Biochemist: Which surface of the target does this binder cover?

Structural biologist: The target is a DNA-cytosine methyltransferase from Haloferacales, possibly just one domain of it. The binder, an 84-residue helical miniprotein, lies across a largely helical face formed by the target's N-terminal region and a stretch nearer its C-terminus. Every structure and every effect on binding here is computed, and none is measured.

Biochemist: These are the starting sequences.

Target: MALMESHREYAVDELAELAAPDQKEIRVLDVFSGPGGVGYALRELFTAPHVDGWFCGVDETDYSERYPGDFRQMDACDLTLDALGLDKPVDLVWLSPPCQAYARPSHVHYDDPKAVFPTFEDLGVRDLTSLGREYVIENVVGCDDLRDPVALNGVAFGERYVYRRLFETSFDLPEWSVRAGPDQETVPMDSVGEKAYARVKGTHFATEWDKTEIRAAIPGKYVAYVLSHCPTLPAIEVPGGNVEYRKRGAGGGNAHLGSFGGGV

Binder: NQAEIFREATLQAYNFYYDVLAAEDEEYEPDEEQLKEFVSFLARLNEKNRASVLATLLALFKKGGIEEKGMKLYKLIIKKLKEA

Folding the sequences together gives this model.
Amino acid sequence: MALMESHREYAVDELAELAAPDQKEIRVLDVFSGPGGVGYALRELFTAPHVDGWFCGVDETDYSERYPGDFRQMDACDLTLDALGLDKPVDLVWLSPPCQAYARPSHVHYDDPKAVFPTFEDLGVRDLTSLGREYVIENVVGCDDLRDPVALNGVAFGERYVYRRLFETSFDLPEWSVRAGPDQETVPMDSVGEKAYARVKGTHFATEWDKTEIRAAIPGKYVAYVLSHCPTLPAIEVPGGNVEYRKRGAGGGNAHLGSFGGGV
Amino acid sequence: NQAEIFREATLQAYNFYYDVLAAEDEEYEPDEEQLKEFVSFLARLNEKNRASVLATLLALFKKGGIEEKGMKLYKLIIKKLKEA
């Protein structure tokens, strides 16, 4: 029996046929979406040949001309499955609520930023998690309304930016271990223009956005890492297999922060 | 085992896409250790899962408008995979 054509070349059209037989309809909501910091990463995830479906941004500000997917302008307090015309929760809801109640700059100007800016409670963030079978909540390092969040930074991905953010997930998200290696030079946001920083951060889609939007744009590598652990998404759903639990803080070993370099 | 390798390989494909995308001003040169690790994952996958990862990477290059740079990396990956 001849089991295989050895040394098969993976031509582009041949790969599409091999990869696409088990398409799944996947639905994702991006709530508090802004112009699409997370939305552009979702667009990339939906390019996989085995994925079918949609993603939709939701924000009280009208970003419909800029957001890279479907978009609904809505106040979060009005956001329900019925309002979206959905008969069941989506596969994933991503929530990136405003950070002003928690961010360090707010504490420079206000004694109690939570009295001035909306908190998770004010916005109903916890109720909004039920819009999805799985959820992600993203916020700044100072956000104390997150439950057992995982911090990501660019250095852990071999990048030249720090840009720390916290992620609470309904699914297991391992802490990212930093490999030991040579010291990695970083590019501080204040040392370059926003356009250059957007490129360093890998958020090329945001180079023409305003300063606040550029600073808020989540690196695609962060989104890819977080969602690769999401059990309802095709990027991590393995044909014939189950997602295995991973322990937080798994460390040890003689790992090096190798010669990994982020592009600039 | 296939499940874990598939997840890791898929994540690395997205990371390669973002690296090529970020290298707008210069010809992209992949990190050798990163490339070796990716090829190792690809070699350990069955044919269907390997094809899925590679097809995802190519689809990303097309969607991101970076096919020319991306195809140089793709050809290098295939060359290394044949050597593995």

Each round makes swaps in the template, the best binder so far, and is compared with it. What does R7Y/L21M/Q34F do?

Structural biologist: On the binder's first helix, R7 rests against target S228 and I236, and L21 against target H204. Q34 has no steady contact. The modelled interface deteriorates. No reliable pose emerges, so the cause is unclear, and the starting design stays the template.

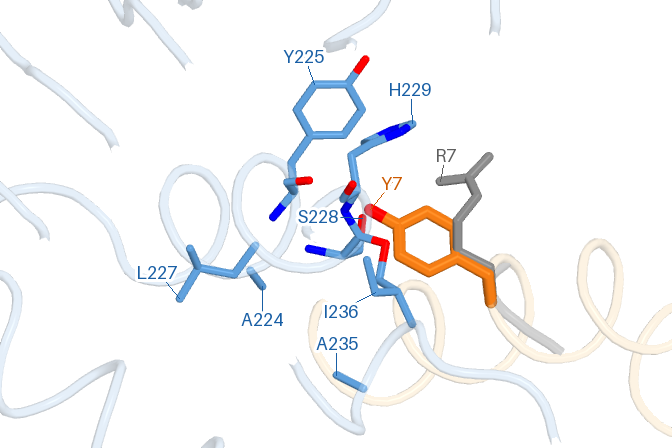
R7Y, overlaid on the earlier pose near target S228, H229 and I236, with the old side chain gray, the new one orange and target residues blue. In every panel, a dashed line is a polar contact in that particular model; the discussion ignores those that don't recur across predictions.

Biochemist: And E4Y/N15H/E37K?

Structural biologist: Binder N15, in helix 1, grazes target K221; the other two have no steady partner. The prediction is essentially unchanged. H15 packs against target F157 and K221, but the pose shifts and contacts with target E9 and Y10 are lost, perhaps cancelling any benefit.

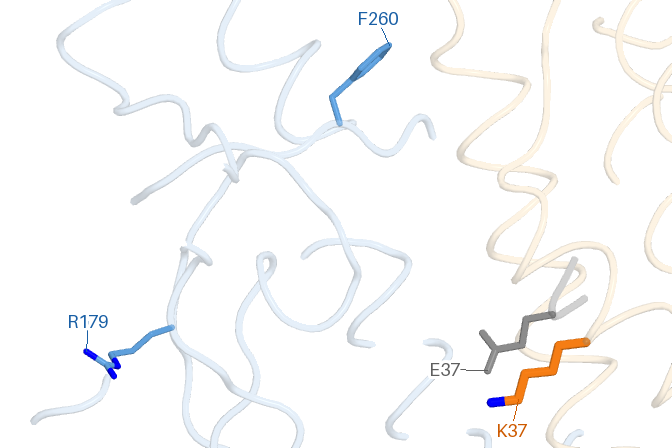
E37K, with target R179 and F260.

Biochemist: What about E4Q/L21F/E24Q?

Structural biologist: Binder E4 makes no steady contact, L21 lies on target H204, and the loop residue E24 brushes target R199. This is a predicted loss, with no dependable pose to explain it. Both rounds changing L21 have fared poorly, but each included other swaps.

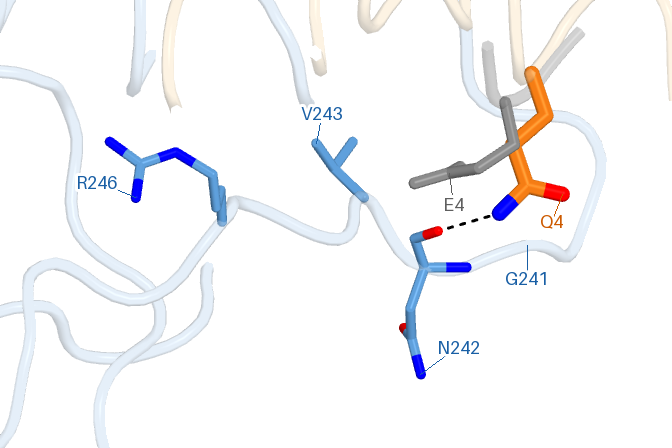
E4Q, with target G241, N242, V243 and R246.

Biochemist: How does E37R/R50M fare?

Structural biologist: Binder E37 has no steady partner, while R50, in helix 3, packs against and hydrogen-bonds to target Y10. The modelled interface holds level. M50 lies on target H7 instead, R37 skims target S259, and salt bridges to target R8 and D22 disappear. Those polar links appear replaceable.

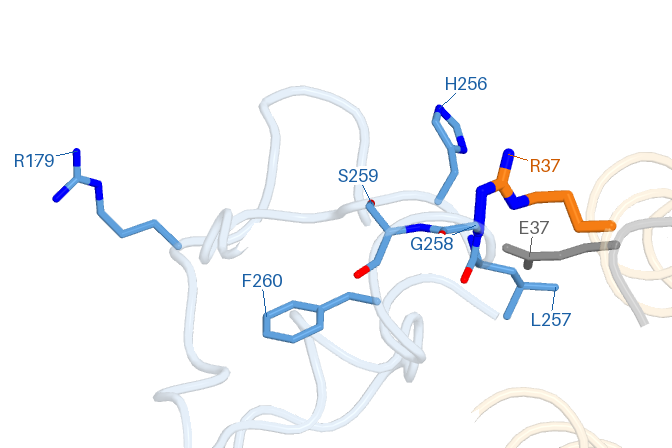
E37R, with target R179, S259 and F260.

Biochemist: What happens with N15F/A59R?

Structural biologist: Both old residues barely reach the target, N15 at K221 and A59, in helix 3, at T47. The modelled interface improves, giving a new template. Binder F15 packs against target F157 and K221. Binder R59 extends over target V12, T47 and P49 and hydrogen-bonds to the T47 backbone. Larger side chains probably fill unused space, outweighing lost salt bridges to target R8 and D22, though neither swap can take sole credit.

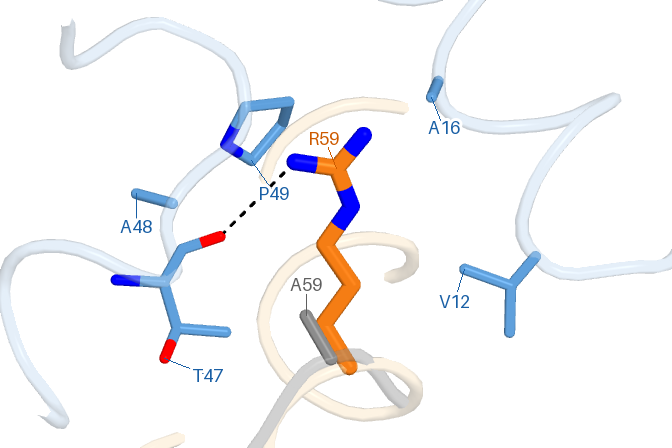
A59R, with target V12, T47 and P49.

Biochemist: And E32K/R44K?

Structural biologist: Both sit in the binder's second helix without steady target contact. There is no appreciable predicted change. Neither lysine finds a partner, and although the shifted pose costs binder R59 its hydrogen bond, that seems tolerable.

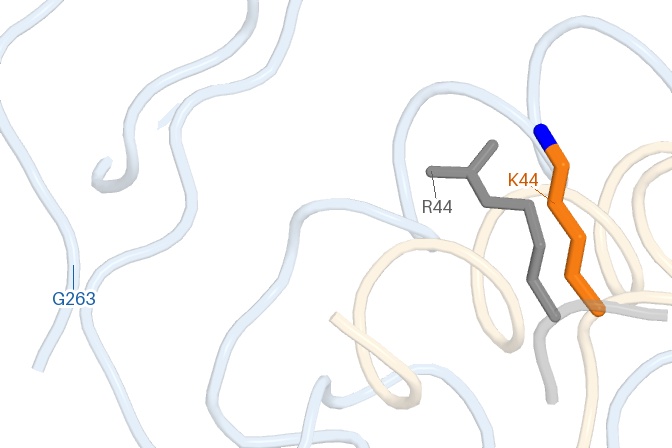
R44K, with target G263.

Biochemist: What does K48Y/R59S do?

Structural biologist: Binder K48, in helix 3, brushes target L18, A19 and A20, while R59 has its hold around target T47. The prediction comes out about even, so the template stands. Binder S59 hardly reaches T47, but Y48 packs on target L18 and Y245 and hydrogen-bonds to the latter's backbone. One foothold may be compensating for another.

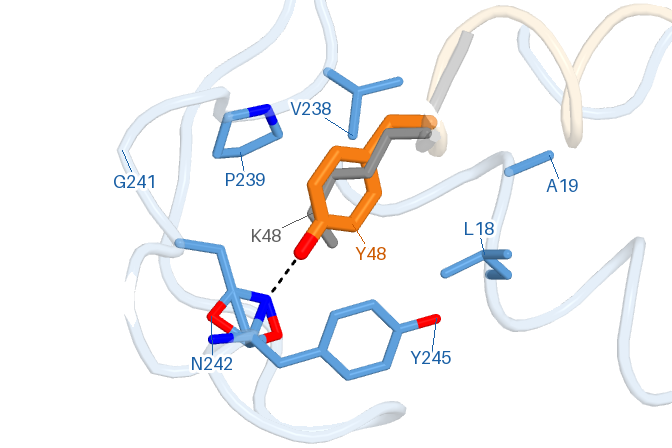
K48Y, with target L18, A19 and Y245.

Biochemist: How about R7E/A55K/L58V?

Structural biologist: Binder R7 lies on target S228 and I236. In helix 3, A55 touches target L15 and P49, and L58 touches target V12 and L15. The predicted loss is large, and no convincing pose remains. Putting a charge against that nonpolar patch could be costly, but so could reversing R7's charge or shortening L58.

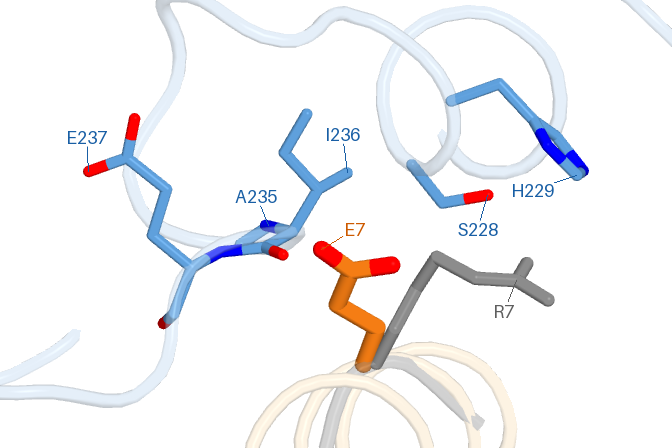
R7E, overlaid on the earlier pose near target S228, H229 and I236.

Biochemist: And E8Q/A55L?

Structural biologist: Binder E8 has no steady contact, and A55 faces target L15 and P49. The result is a predicted gain, and this becomes the template. Binder L55 keeps both partners and adds target A16, while Q8 remains free. Leucine plausibly fills the hydrophobic patch better, although the pose shifts and binder L58 leaves target L15.

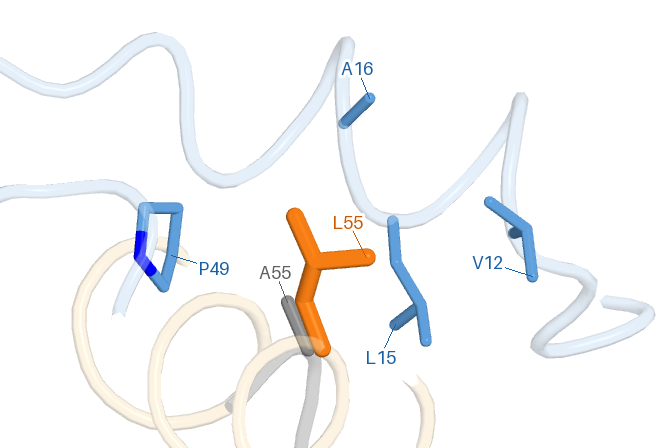
A55L, with target L15, A16 and P49.

Biochemist: What comes of Q8M/L11I?

Structural biologist: Binder Q8 is free, whereas L11, in helix 1, nestles against target A224, Y225 and S228. The modelled interface deteriorates sharply. I11 retains only S228, and M8 gains nothing. Isoleucine branches nearer the backbone than leucine, so the likely problem is shape: being equally hydrophobic may not be enough here.

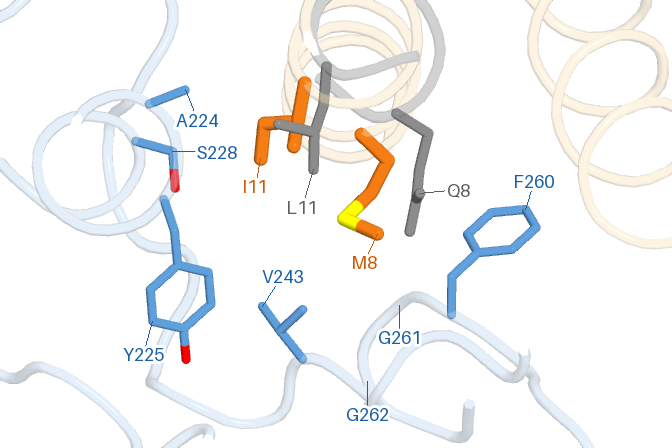
L11I and Q8M, with target A224, Y225, S228 and F260.

Biochemist: And K36E/L54A?

Structural biologist: Binder K36 has no steady partner; L54, in helix 3, lies against target Y10 and L15. Little changes in the prediction. A54 still reaches L15 but loses Y10, and E36 stays free, suggesting that bulk at position 54 is optional.

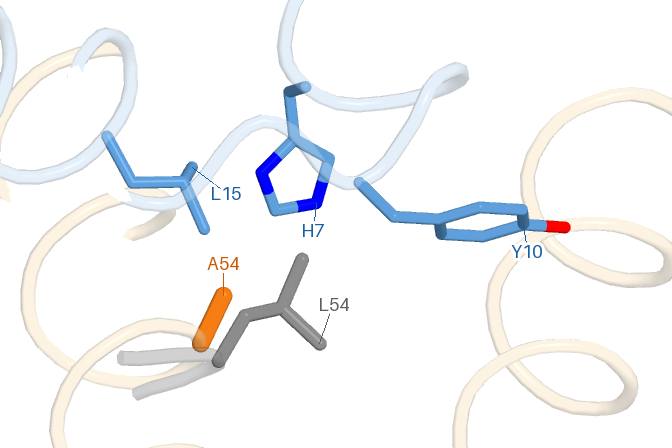
L54A, with target H7, Y10 and L15.

Biochemist: What about E47P/A51L?

Structural biologist: Early in binder helix 3, E47 touches target L18, and A51 sits against target L15, L18 and A19. A predicted loss follows. P47 makes no steady contact, L51 meets target L3 instead, and binder Y14 loses a hydrogen bond to the target E44 backbone. Leucine may be too big for alanine's niche, or proline may disturb the helix.

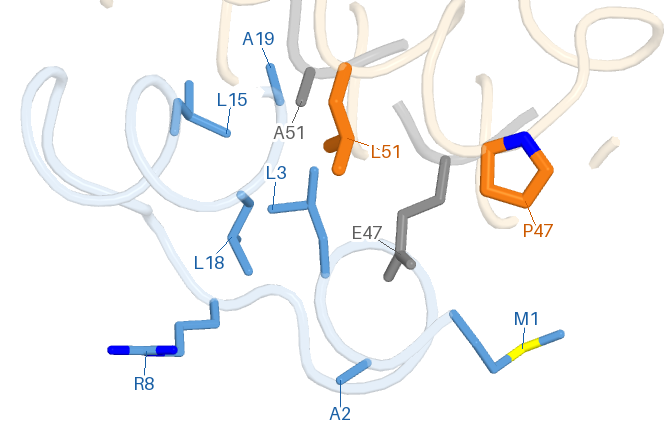
A51L and E47P, with target L3, L15, L18 and A19.

Biochemist: How does L21K/N49I/I78Q fare?

Structural biologist: Binder L21 now only grazes target G202 and H204, N49 has no steady partner, and I78, in helix 4, rests on target Y10. The modelled interface improves, and the template takes all three swaps. K21 packs on target H204 and hydrogen-bonds to it through its own backbone. I49 reaches target V238. Q78 lies against target E9 and hydrogen-bonds to the Y10 backbone, which isoleucine's side chain cannot do. Any of these could contribute.

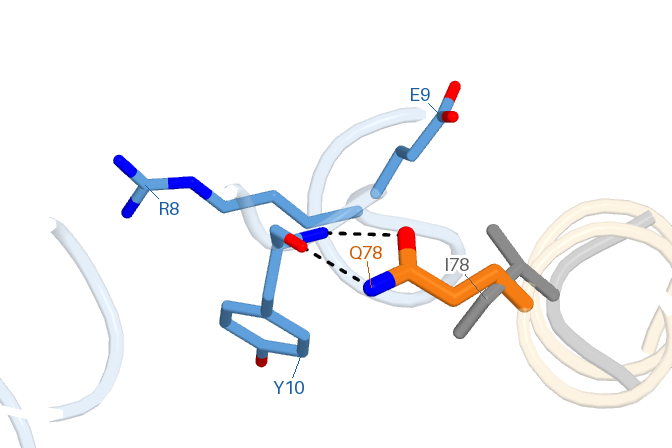
I78Q, with target R8, E9 and Y10.

Biochemist: And Y14H/E47T/K82R?

Structural biologist: Binder Y14, in helix 1, packs on target E44, L45 and A224 and hydrogen-bonds to the E44 and L45 backbones. Binder E47 forms a salt bridge with target R8 and touches L18; K82 forms one with target E9 and touches H7. The prediction barely moves. H14 keeps only L45, T47 only L18, and R82 nothing steady. A new salt bridge from binder E24 to target R199 may compensate, but the contacts don't fully explain this tolerance.

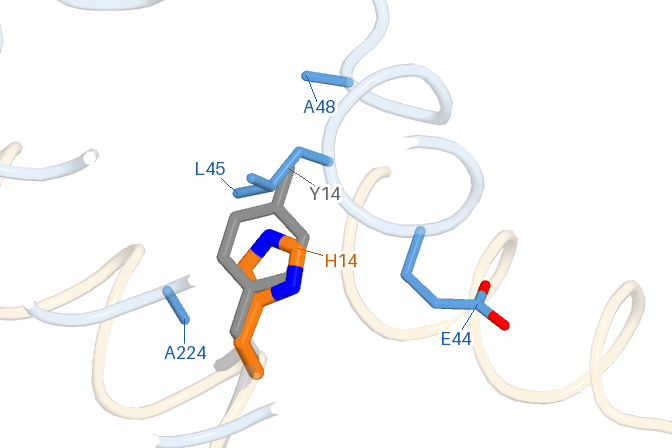
Y14H, with target E44, L45 and A224.

Biochemist: What does Y14F/A84K do?

Structural biologist: Binder Y14 has those same contacts, and A84, at the chain's end, has no steady ones. This brings a large predicted loss. F14 still packs on target E44 and L45 but lacks the hydrogen bonds, while K84 brushes target M4 and E5. Histidine lost those bonds too, so their absence cannot be the whole story. A polar ring may suit this site better, or K84 and the shifted pose may be responsible.

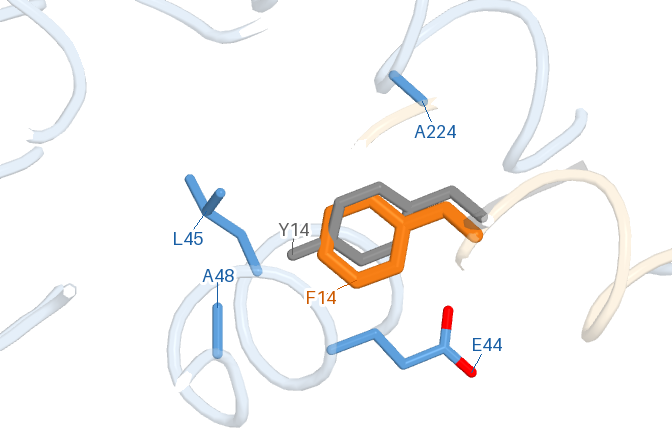
Y14F, with target E44, L45 and A224.

Biochemist: And D31G/Y74F?

Structural biologist: Binder D31, in a loop, forms a salt bridge with target R179. Y74, in helix 4, packs on target L15 and hydrogen-bonds to the Y10 backbone. The modelled interface deteriorates badly. F74 keeps the packing, but both polar links vanish, as does binder R7's hydrogen bond to target H229. Glycine may also loosen the loop. The E4Y/N15H/E37K round tolerated losing Y74's bond, so I wouldn't blame the hydroxyl alone.

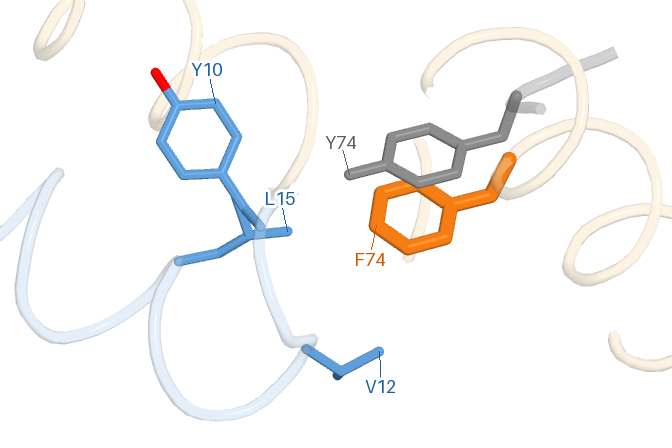
Y74F, with target Y10, V12 and L15.

Biochemist: What about F15Q/T56M/K82S?

Structural biologist: Binder F15 packs against target F157 and K221, T56 against target A48, and K82 against target H7 while pairing with E9. The predicted loss is severe, leaving no trustworthy pose. K82's contacts were dispensable earlier, so removing the ring at 15 or crowding position 56 seems the likelier cause.

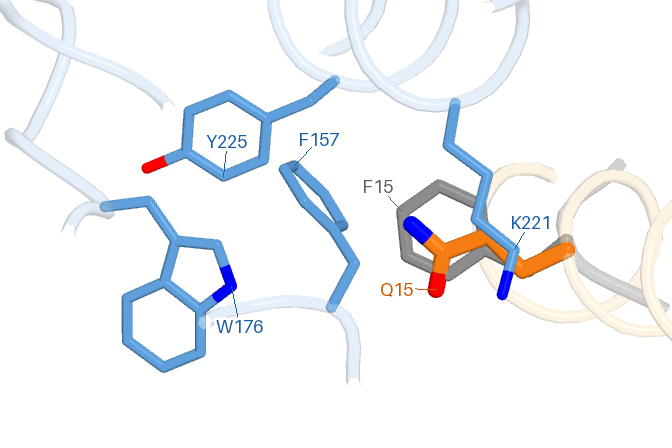
F15Q, with target F157, W176, K221 and Y225.

Biochemist: Which design comes out best overall?

Structural biologist: The one carrying E8Q/N15F/L21K/N49I/A55L/A59R/I78Q. Its modelled interface is far better than the starting one and is predicted with confidence.

Its sequence: NQAEIFRQATLQAYFFYYDVKAAEDEEYEPDEEQLKEFVSFLARLNEKIRASVLLTLLRLFKKGGIEEKGMKLYKLIQKKLKEA

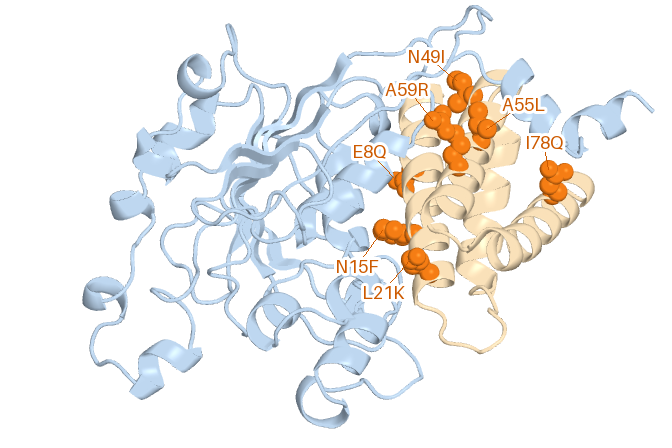
The whole final complex, with the target pale blue, the binder pale orange and side chains that differ from the start as orange spheres.

Biochemist: So what does this target want from a binder?

Structural biologist: The predictions favor an interface carried by binder helices 1 and 3, though swaps came in groups and individual preferences are inferences. Helix 1 does best with leucine at 11 against target A224 and Y225, tyrosine at 14 by target E44 and L45, and an aromatic ring at 15 against target F157 and K221. Binder R7 bonds to target S228 and H229, and Y17 and Y18 pack on target E44, although those two tyrosines were never varied.

In helix 3, the predictions favor a small residue at 51 and leucine at 55 on the nonpolar patch around target L15, with isoleucine at 49 reaching target V238 and arginine at 59 reaching target T47. Around the edges they favor polar partners: binder K21 at target H204, D31 at target R179, and Y74 and Q78 at the target Y10 backbone. Positions 50 and 54 look more forgiving.

The swaps to avoid, each seen only alongside others, are isoleucine at 11, phenylalanine at 14 or 74, glutamine at 15, glycine at 31, proline at 47, bulk at 51 or 56, lysine at 55, valine at 58, and tyrosine or glutamate in place of R7.